The target is a helix-turn-helix conjugative transposon-like domain-containing protein from Paenibacillus.

Target sequence: MEKKVPQISLSEDEFIELLLLARQNNKEATLRLIQHFEDDILYLSKFINMPSEDAVQSIKLELLQLIKHGSYGCITSD

Starting nanobody, numbered sequentially rather than by an antibody scheme: QVQLVESGGGLVQAEGSLRLSCLVSGDTSGALFIGWYRQAPGKQREFVARIDVFGRAYYADSVRGRFTISKDNSKKTLYLQMGSLQPEDTAVYYCRLFSYGDYWGQGTQVTVSS

Every structure and binding outcome below is a computational prediction, not a measurement.

## Trial 1: p.Gly30Arg and p.Tyr58His

Binder Gly30 in CDR1 makes a backbone-to-backbone hydrogen bond with target Gly70, while binder Tyr58 in CDR2 rests against target His36. For this double variant, the predicted strength of binding shrinks, so the starting design remains the running best. The variant cannot be placed reliably on the target, and neither substitution can be blamed individually.

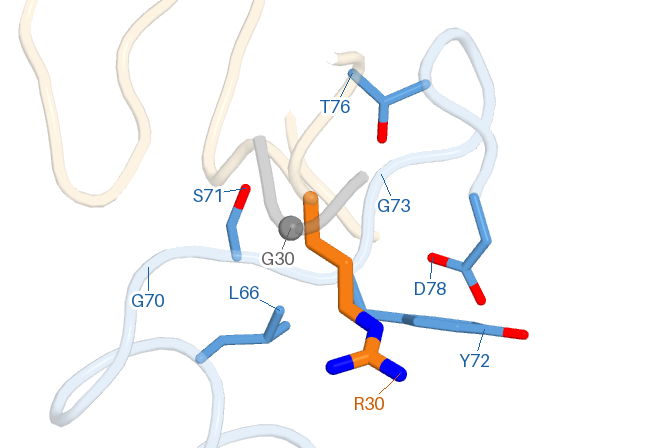
p.Gly30Arg near target Leu66, Gly70 and Ser71, with the old side chain gray, the new one orange and target residues blue. These views use one predicted model apiece and draw its polar contacts as dashes; the description keeps to bonds found in a majority of the models.

## Trial 2: p.Arg50Ala

Arg50 in CDR2 forms a salt bridge with target Glu12 and touches target Phe15. With p.Arg50Ala, the binder is expected to bind the target less readily. No dependable binding geometry emerges, but alanine can supply neither the charge nor the reach of arginine, which probably explains the loss.

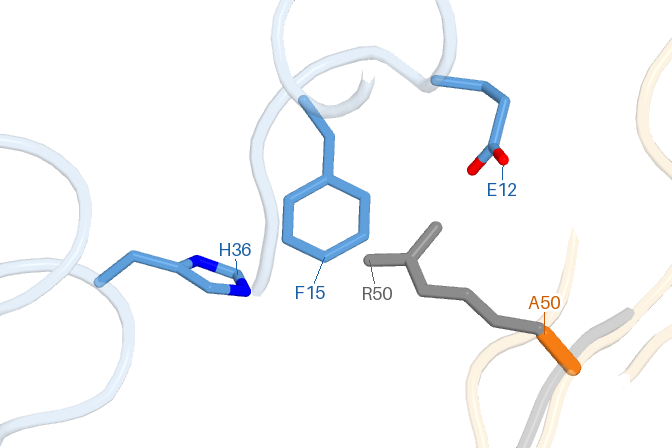
p.Arg50Ala laid onto the earlier design's pose, beside target Glu12, Phe15 and His36.

## Trial 3: p.Gly30Ile and p.Phe33Leu

In CDR1, Gly30 hydrogen-bonds to target Gly70, and Phe33 covers target Phe15, Ile16 and Leu19. The pair of substitutions leaves the nanobody a weaker predicted binder, with an uncertain position on the target. Leucine may cover the hydrophobic patch less fully, or isoleucine may strain the loop; this trial cannot separate the two.

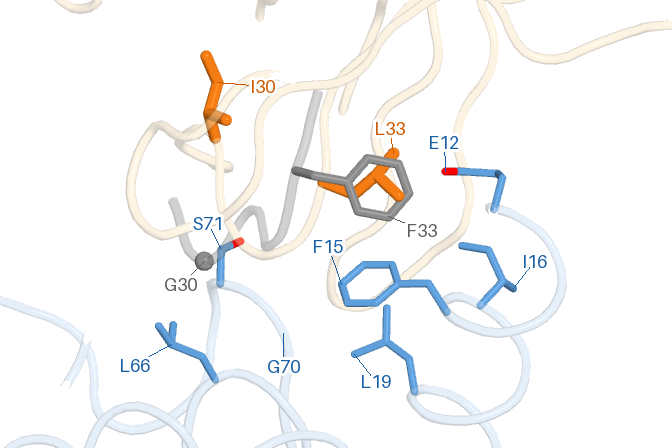
p.Phe33Leu and p.Gly30Ile with target Phe15, Ile16, Leu19 and Gly70.

## Trial 4: p.Thr28Phe

Thr28 in CDR1 makes no consistent contact with the target. Model output for p.Thr28Phe: improved binding, making this the running best. Phe28 has no lasting contact either, although binder Phe98 now reaches target Leu20. An indirect effect on how the loops sit is possible, but the contacts do not establish the cause.

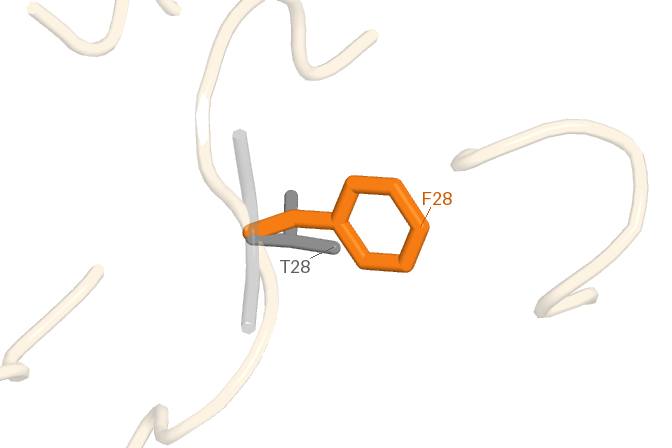
p.Thr28Phe, with no target residue close enough to draw.

## Trial 5: p.Asp52Glu

Asp52 in CDR2 lies against target Phe37, close to the like charge of target Asp40. The likely effect of p.Asp52Glu is that binding gets stronger, and it joins the running best.

Glu52 keeps both neighbours, adds contact with target Phe15 and His36, and hydrogen-bonds to that histidine. Binder Val53 gains target Phe37, while binder Leu32 loses target Leu19. The extra methylene probably brings new partners within reach, even though the nearby negative charge remains.

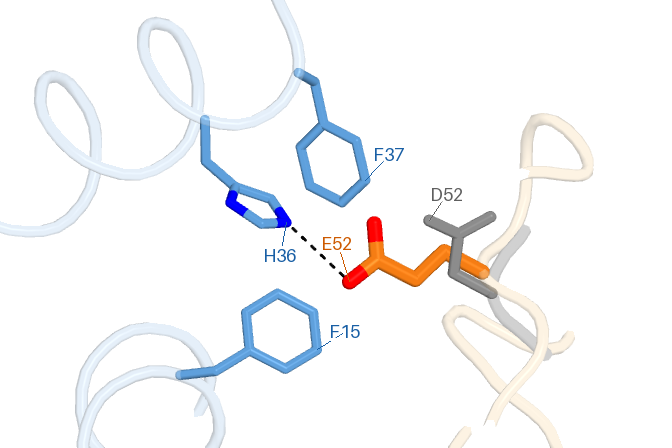
p.Asp52Glu with target Phe15, His36 and Phe37.

## Trial 6: p.Phe54Tyr

Phe54 in CDR2 now sits among target Phe37, Asp40, Ile41, Leu44, Ile59 and Leu63. For the p.Phe54Tyr variant, the computed strength of binding persists at about the same level, and the running best is unchanged. Tyrosine loses target Ile41 and Ile59, and binder Tyr100 loses its backbone hydrogen bond to target Arg23. The pocket seems to tolerate a hydroxyl without rewarding it.

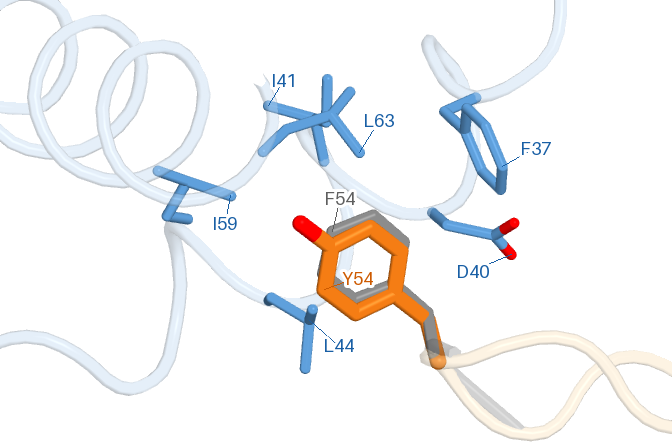
p.Phe54Tyr among target Phe37, Asp40, Ile41, Leu44, Ile59 and Leu63.

## Trial 7: p.Arg96Phe

Arg96 in CDR3 only grazes target Glu12 and Ile16. Carrying p.Arg96Phe, the binder is predicted to bind far less readily. Phe96 finds no stable partner, binder Glu52 loses target Phe15, and binder Val53 loses target Phe37. Arginine may matter more than its light contacts suggest, by complementing the charge of target Glu12 or supporting the binding loops.

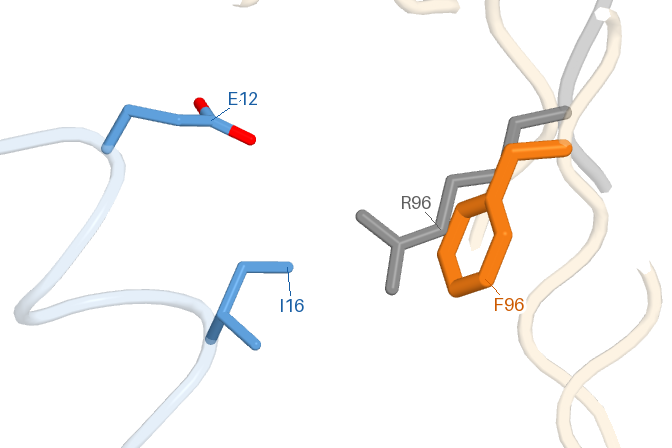
p.Arg96Phe with target Glu12 and Ile16.

## Trial 8: p.Phe54Ile

Binder Phe54 occupies the mostly hydrophobic pocket around target Phe37, Leu44 and Leu63. In the model, p.Phe54Ile leaves the nanobody a much weaker binder. Isoleucine loses target Ile41 and Ile59, while binder Leu32 regains target Leu19. Tyrosine loses the same pocket contacts without a penalty, so the likelier explanation is that this site prefers a broad aromatic ring to a branched side chain.

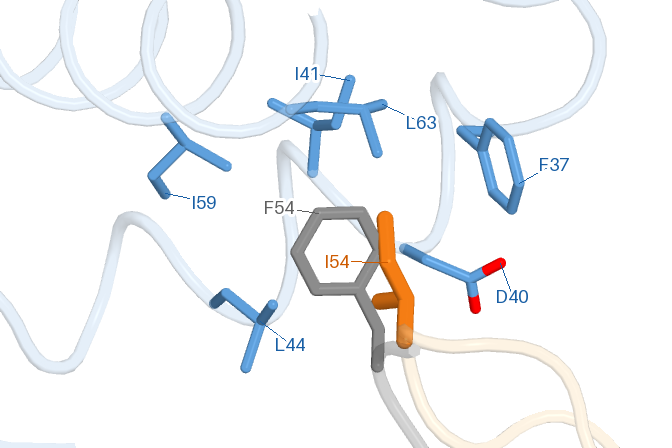
p.Phe54Ile among target Phe37, Ile41, Leu44, Ile59 and Leu63.

## Trial 9: p.Tyr100Arg

Tyr100 in CDR3 touches target His69 and Gly70, and its backbone hydrogen-bonds to target Arg23. Model output for p.Tyr100Arg: essentially unaltered binding, so tyrosine stays. Of those partners, Arg100 loses only His69, and binder Leu32 regains target Leu19. A hydrogen bond made through the backbone plausibly leaves the side chain free to vary.

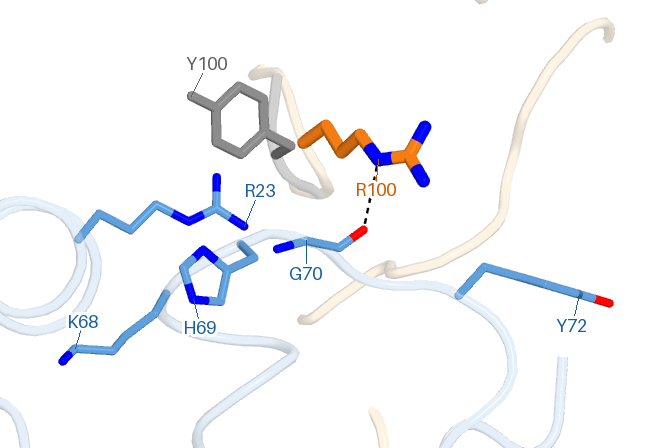
p.Tyr100Arg with target Arg23, His69 and Gly70.

## Trial 10: p.Phe54Tyr and p.Ser99Gln

Binder Phe54 fills the pocket beside target Phe37, and Ser99 in CDR3 makes a backbone hydrogen bond to target Arg23. The predicted effect of the pair is that binding gets stronger, and both enter the running best.

Tyr54 again loses target Ile41 and Ile59, while Gln99 keeps the backbone bond. Binder Leu32 regains target Leu19, and binder Tyr100 loses target His69. Since p.Phe54Tyr alone is neutral, Gln99 appears to make the difference, at least alongside Tyr54, though its own contacts do not show why.

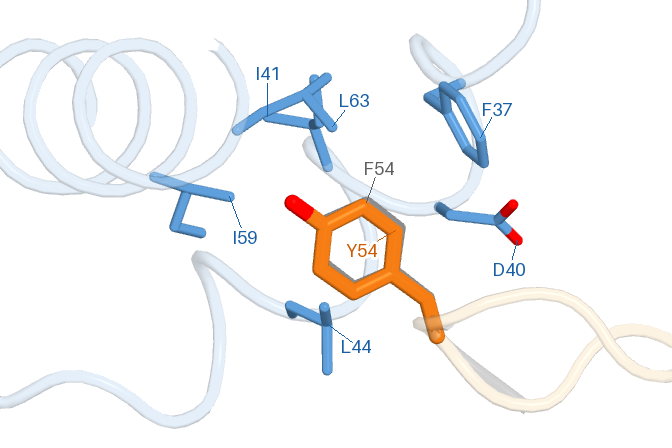
p.Phe54Tyr with target Phe37, Asp40, Leu44 and Leu63.

## Trial 11: p.Phe98Trp

Phe98 in CDR3 lies across target Leu19, Leu20 and Arg23. For the p.Phe98Trp variant, the modelled strength of binding roughly persists, and phenylalanine stays. Trp98 keeps the leucines but loses the arginine, and binder Leu32 loses target Leu19. The larger ring apparently fits without adding anything useful.

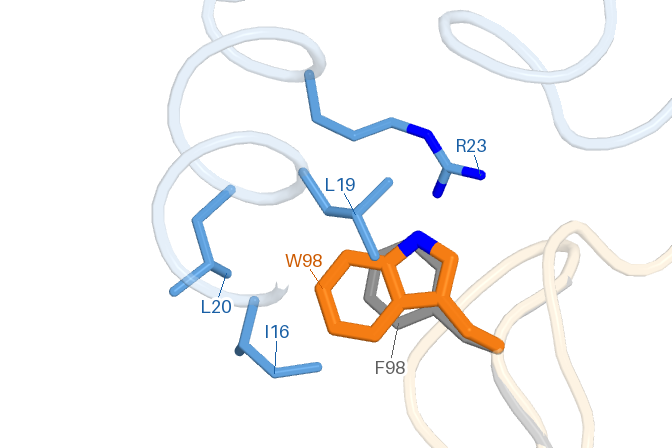
p.Phe98Trp with target Ile16, Leu19, Leu20 and Arg23.

## Trial 12: p.Ser29Gly

Ser29 in CDR1 has no regular partner on the target. With p.Ser29Gly, the binder is expected to bind less readily. Gly29 has no partner either, and binder Val53 gains target Leu66, so the contacts do not explain the decline. Glycine may make the loop too flexible.

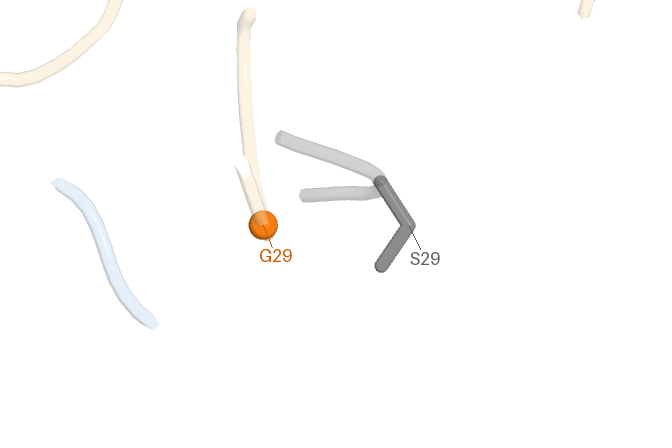
p.Ser29Gly, with no target residue near enough to show.

## Trial 13: p.Tyr100His

Binder Tyr100 now touches target Gly70 and retains its backbone bond to target Arg23. In the prediction, p.Tyr100His leaves the nanobody about as good a binder, and it is not carried forward. His100 keeps the bond and trades target Gly70 for Ser71, again suggesting that the backbone matters most here.

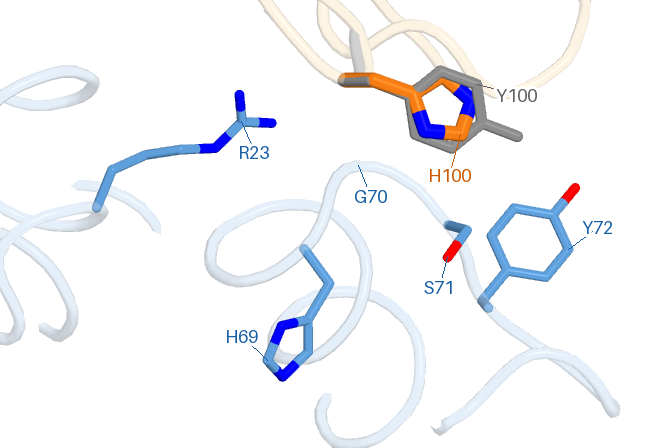
p.Tyr100His with target Arg23, Gly70 and Ser71.

## Trial 14: p.Ser29Gly and p.Phe98Trp

Binder Ser29 lacks a consistent target contact, whereas binder Phe98 meets target Leu19, Leu20 and Arg23. Model output for the pair: impaired binding.

Gly29 brushes target Gly70, and Trp98 exchanges target Arg23 for Ile16. Binder Val53 shifts from target Phe37 to Leu66, binder Leu32 loses target Leu66, and binder Glu52 loses target Phe15. The single substitutions in trials 11 and 12 point to Gly29 as the likelier cause.

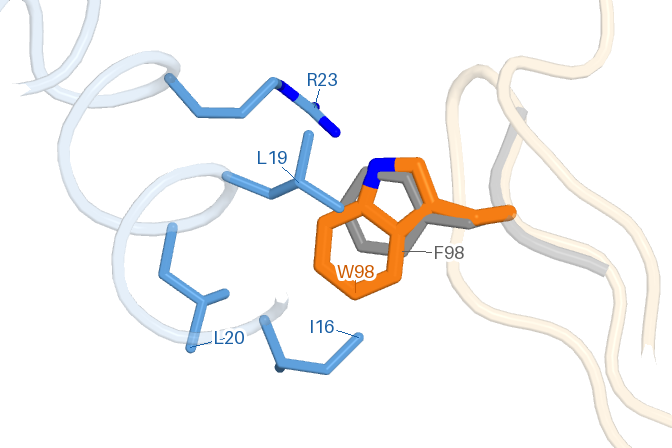
p.Phe98Trp beside target Ile16, Leu19, Leu20 and Arg23.

## Trial 15: p.Gly30Val

In the running best, binder Gly30 only skims target Leu66 and Gly70. The expected effect of p.Gly30Val is that binding gets weaker.

Val30 adds a faint contact with target Ser71. Binder Arg96 gains a salt bridge with target Glu12 and binder Tyr100 regains target His69, but binder Phe98 loses target Leu20. The loop may need glycine's small size or backbone freedom, which would also fit trials 1 and 3.

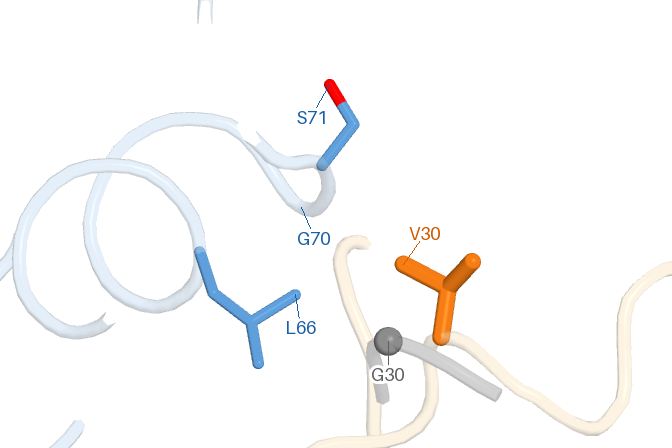
p.Gly30Val with target Leu66, Gly70 and Ser71.

## Trial 16: p.Tyr58Gly

Binder Tyr58 leans on target His36. For the p.Tyr58Gly variant, the predicted strength of binding shrinks. Gly58 makes no sustained contact and the other contacts hold, so losing the ring against the histidine is the simplest explanation.

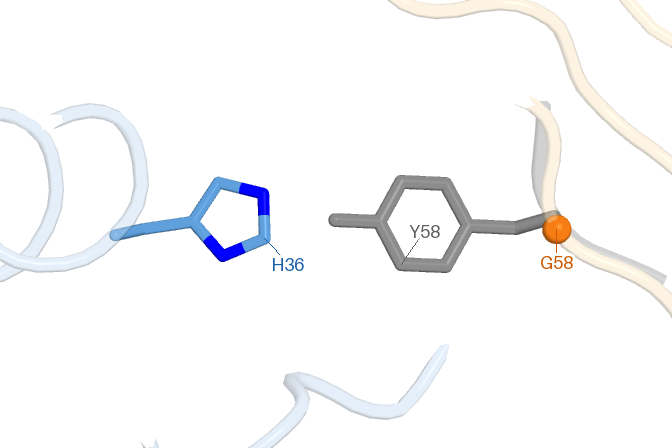
p.Tyr58Gly beside target His36.

## Trial 17: p.Phe98Leu and p.Gly101Met

In CDR3, Phe98 spans target Leu19, Leu20 and Arg23, while Gly101 just reaches that arginine. With both substitutions, the binder is predicted to bind far less readily.

Leu98 retains only target Leu19, and Met101 has no lasting contact. Binder Phe33 loses target Leu19 and binder Glu52 loses target Phe15, although binder Val53 and Tyr100 gain target Leu66 and His69, respectively. Reduced hydrophobic coverage, a distorted loop or both could be responsible.

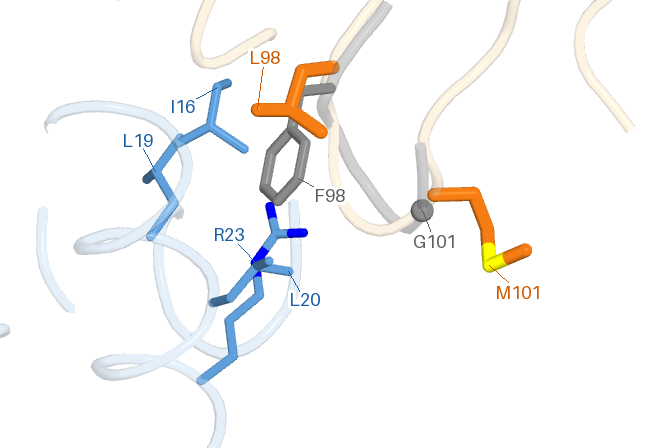
p.Phe98Leu and p.Gly101Met with target Ile16, Leu19, Leu20 and Arg23.

## Trial 18: p.Phe33Gly and p.Arg50Ser

Binder Phe33 covers target Phe15, Ile16 and Leu19, and binder Arg50 pairs with target Glu12 while touching target Phe15. Together the substitutions leave the nanobody a much weaker predicted binder. Its placement is too uncertain to assign contacts. Removing a ring and a salt bridge from the same patch probably undermines it, though their shares are unknown.

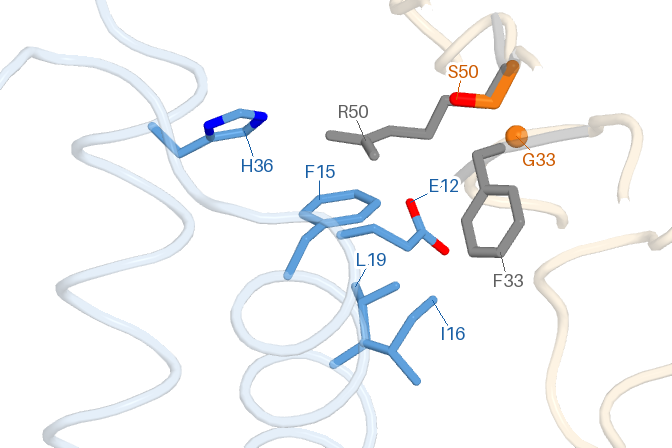
p.Phe33Gly and p.Arg50Ser laid onto the earlier design's pose, with target Glu12, Phe15, Ile16 and Leu19.

## The overall best

The best design comes from trial 10 and carries p.Thr28Phe, p.Asp52Glu, p.Phe54Tyr and p.Ser99Gln. Its predicted binding is far better than that of the starting design, and its interface is modelled with confidence.

Final sequence: QVQLVESGGGLVQAEGSLRLSCLVSGDFSGALFIGWYRQAPGKQREFVARIEVYGRAYYADSVRGRFTISKDNSKKTLYLQMGSLQPEDTAVYYCRLFQYGDYWGQGTQVTVSS

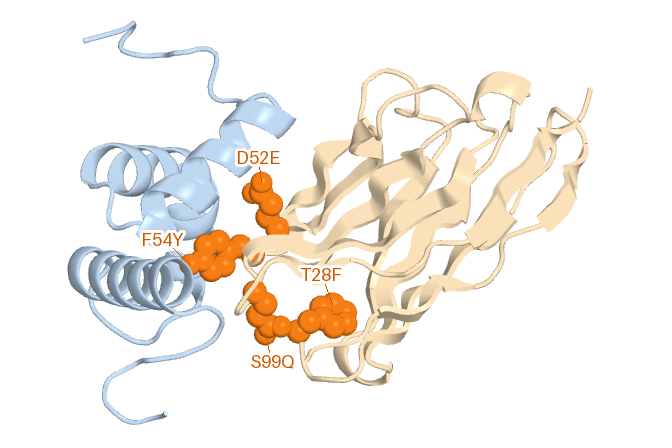
The whole final complex, with the target pale blue, the binder pale orange and side chains that differ from the start as orange spheres.

## What this target wants

The predictions favor aromatic side chains against the target's helices. Binder Phe33 covers target Phe15, Ile16 and Leu19, and binder Tyr58 meets target His36. Phenylalanine or tyrosine at binder position 54 suits the pocket around target Phe37, Leu44 and Leu63, while phenylalanine or tryptophan at 98 suits target Leu19 and Leu20.

Among the binder's charged residues, they favor Arg50 and Arg96 near target Glu12, and Glu52 for its reach to target His36. Binder positions 99 and 100 hold target Arg23 through the backbone; glutamine is favored at 99 alongside Tyr54, and 100 accepts tyrosine, arginine or histidine. Binder Phe28 helps without a steady contact of its own.

The binder's Leu32, Val53, framework Tyr37 and Phe47, and Arg56 with its salt bridge to target Asp40 also form part of the modelled interface, but no trial varies them.

The predictions argue against replacing binder Arg50 or Arg96 with uncharged residues, trading the buried aromatic rings for smaller nonaromatic side chains, putting glycine at 29, or adding bulk at Gly30.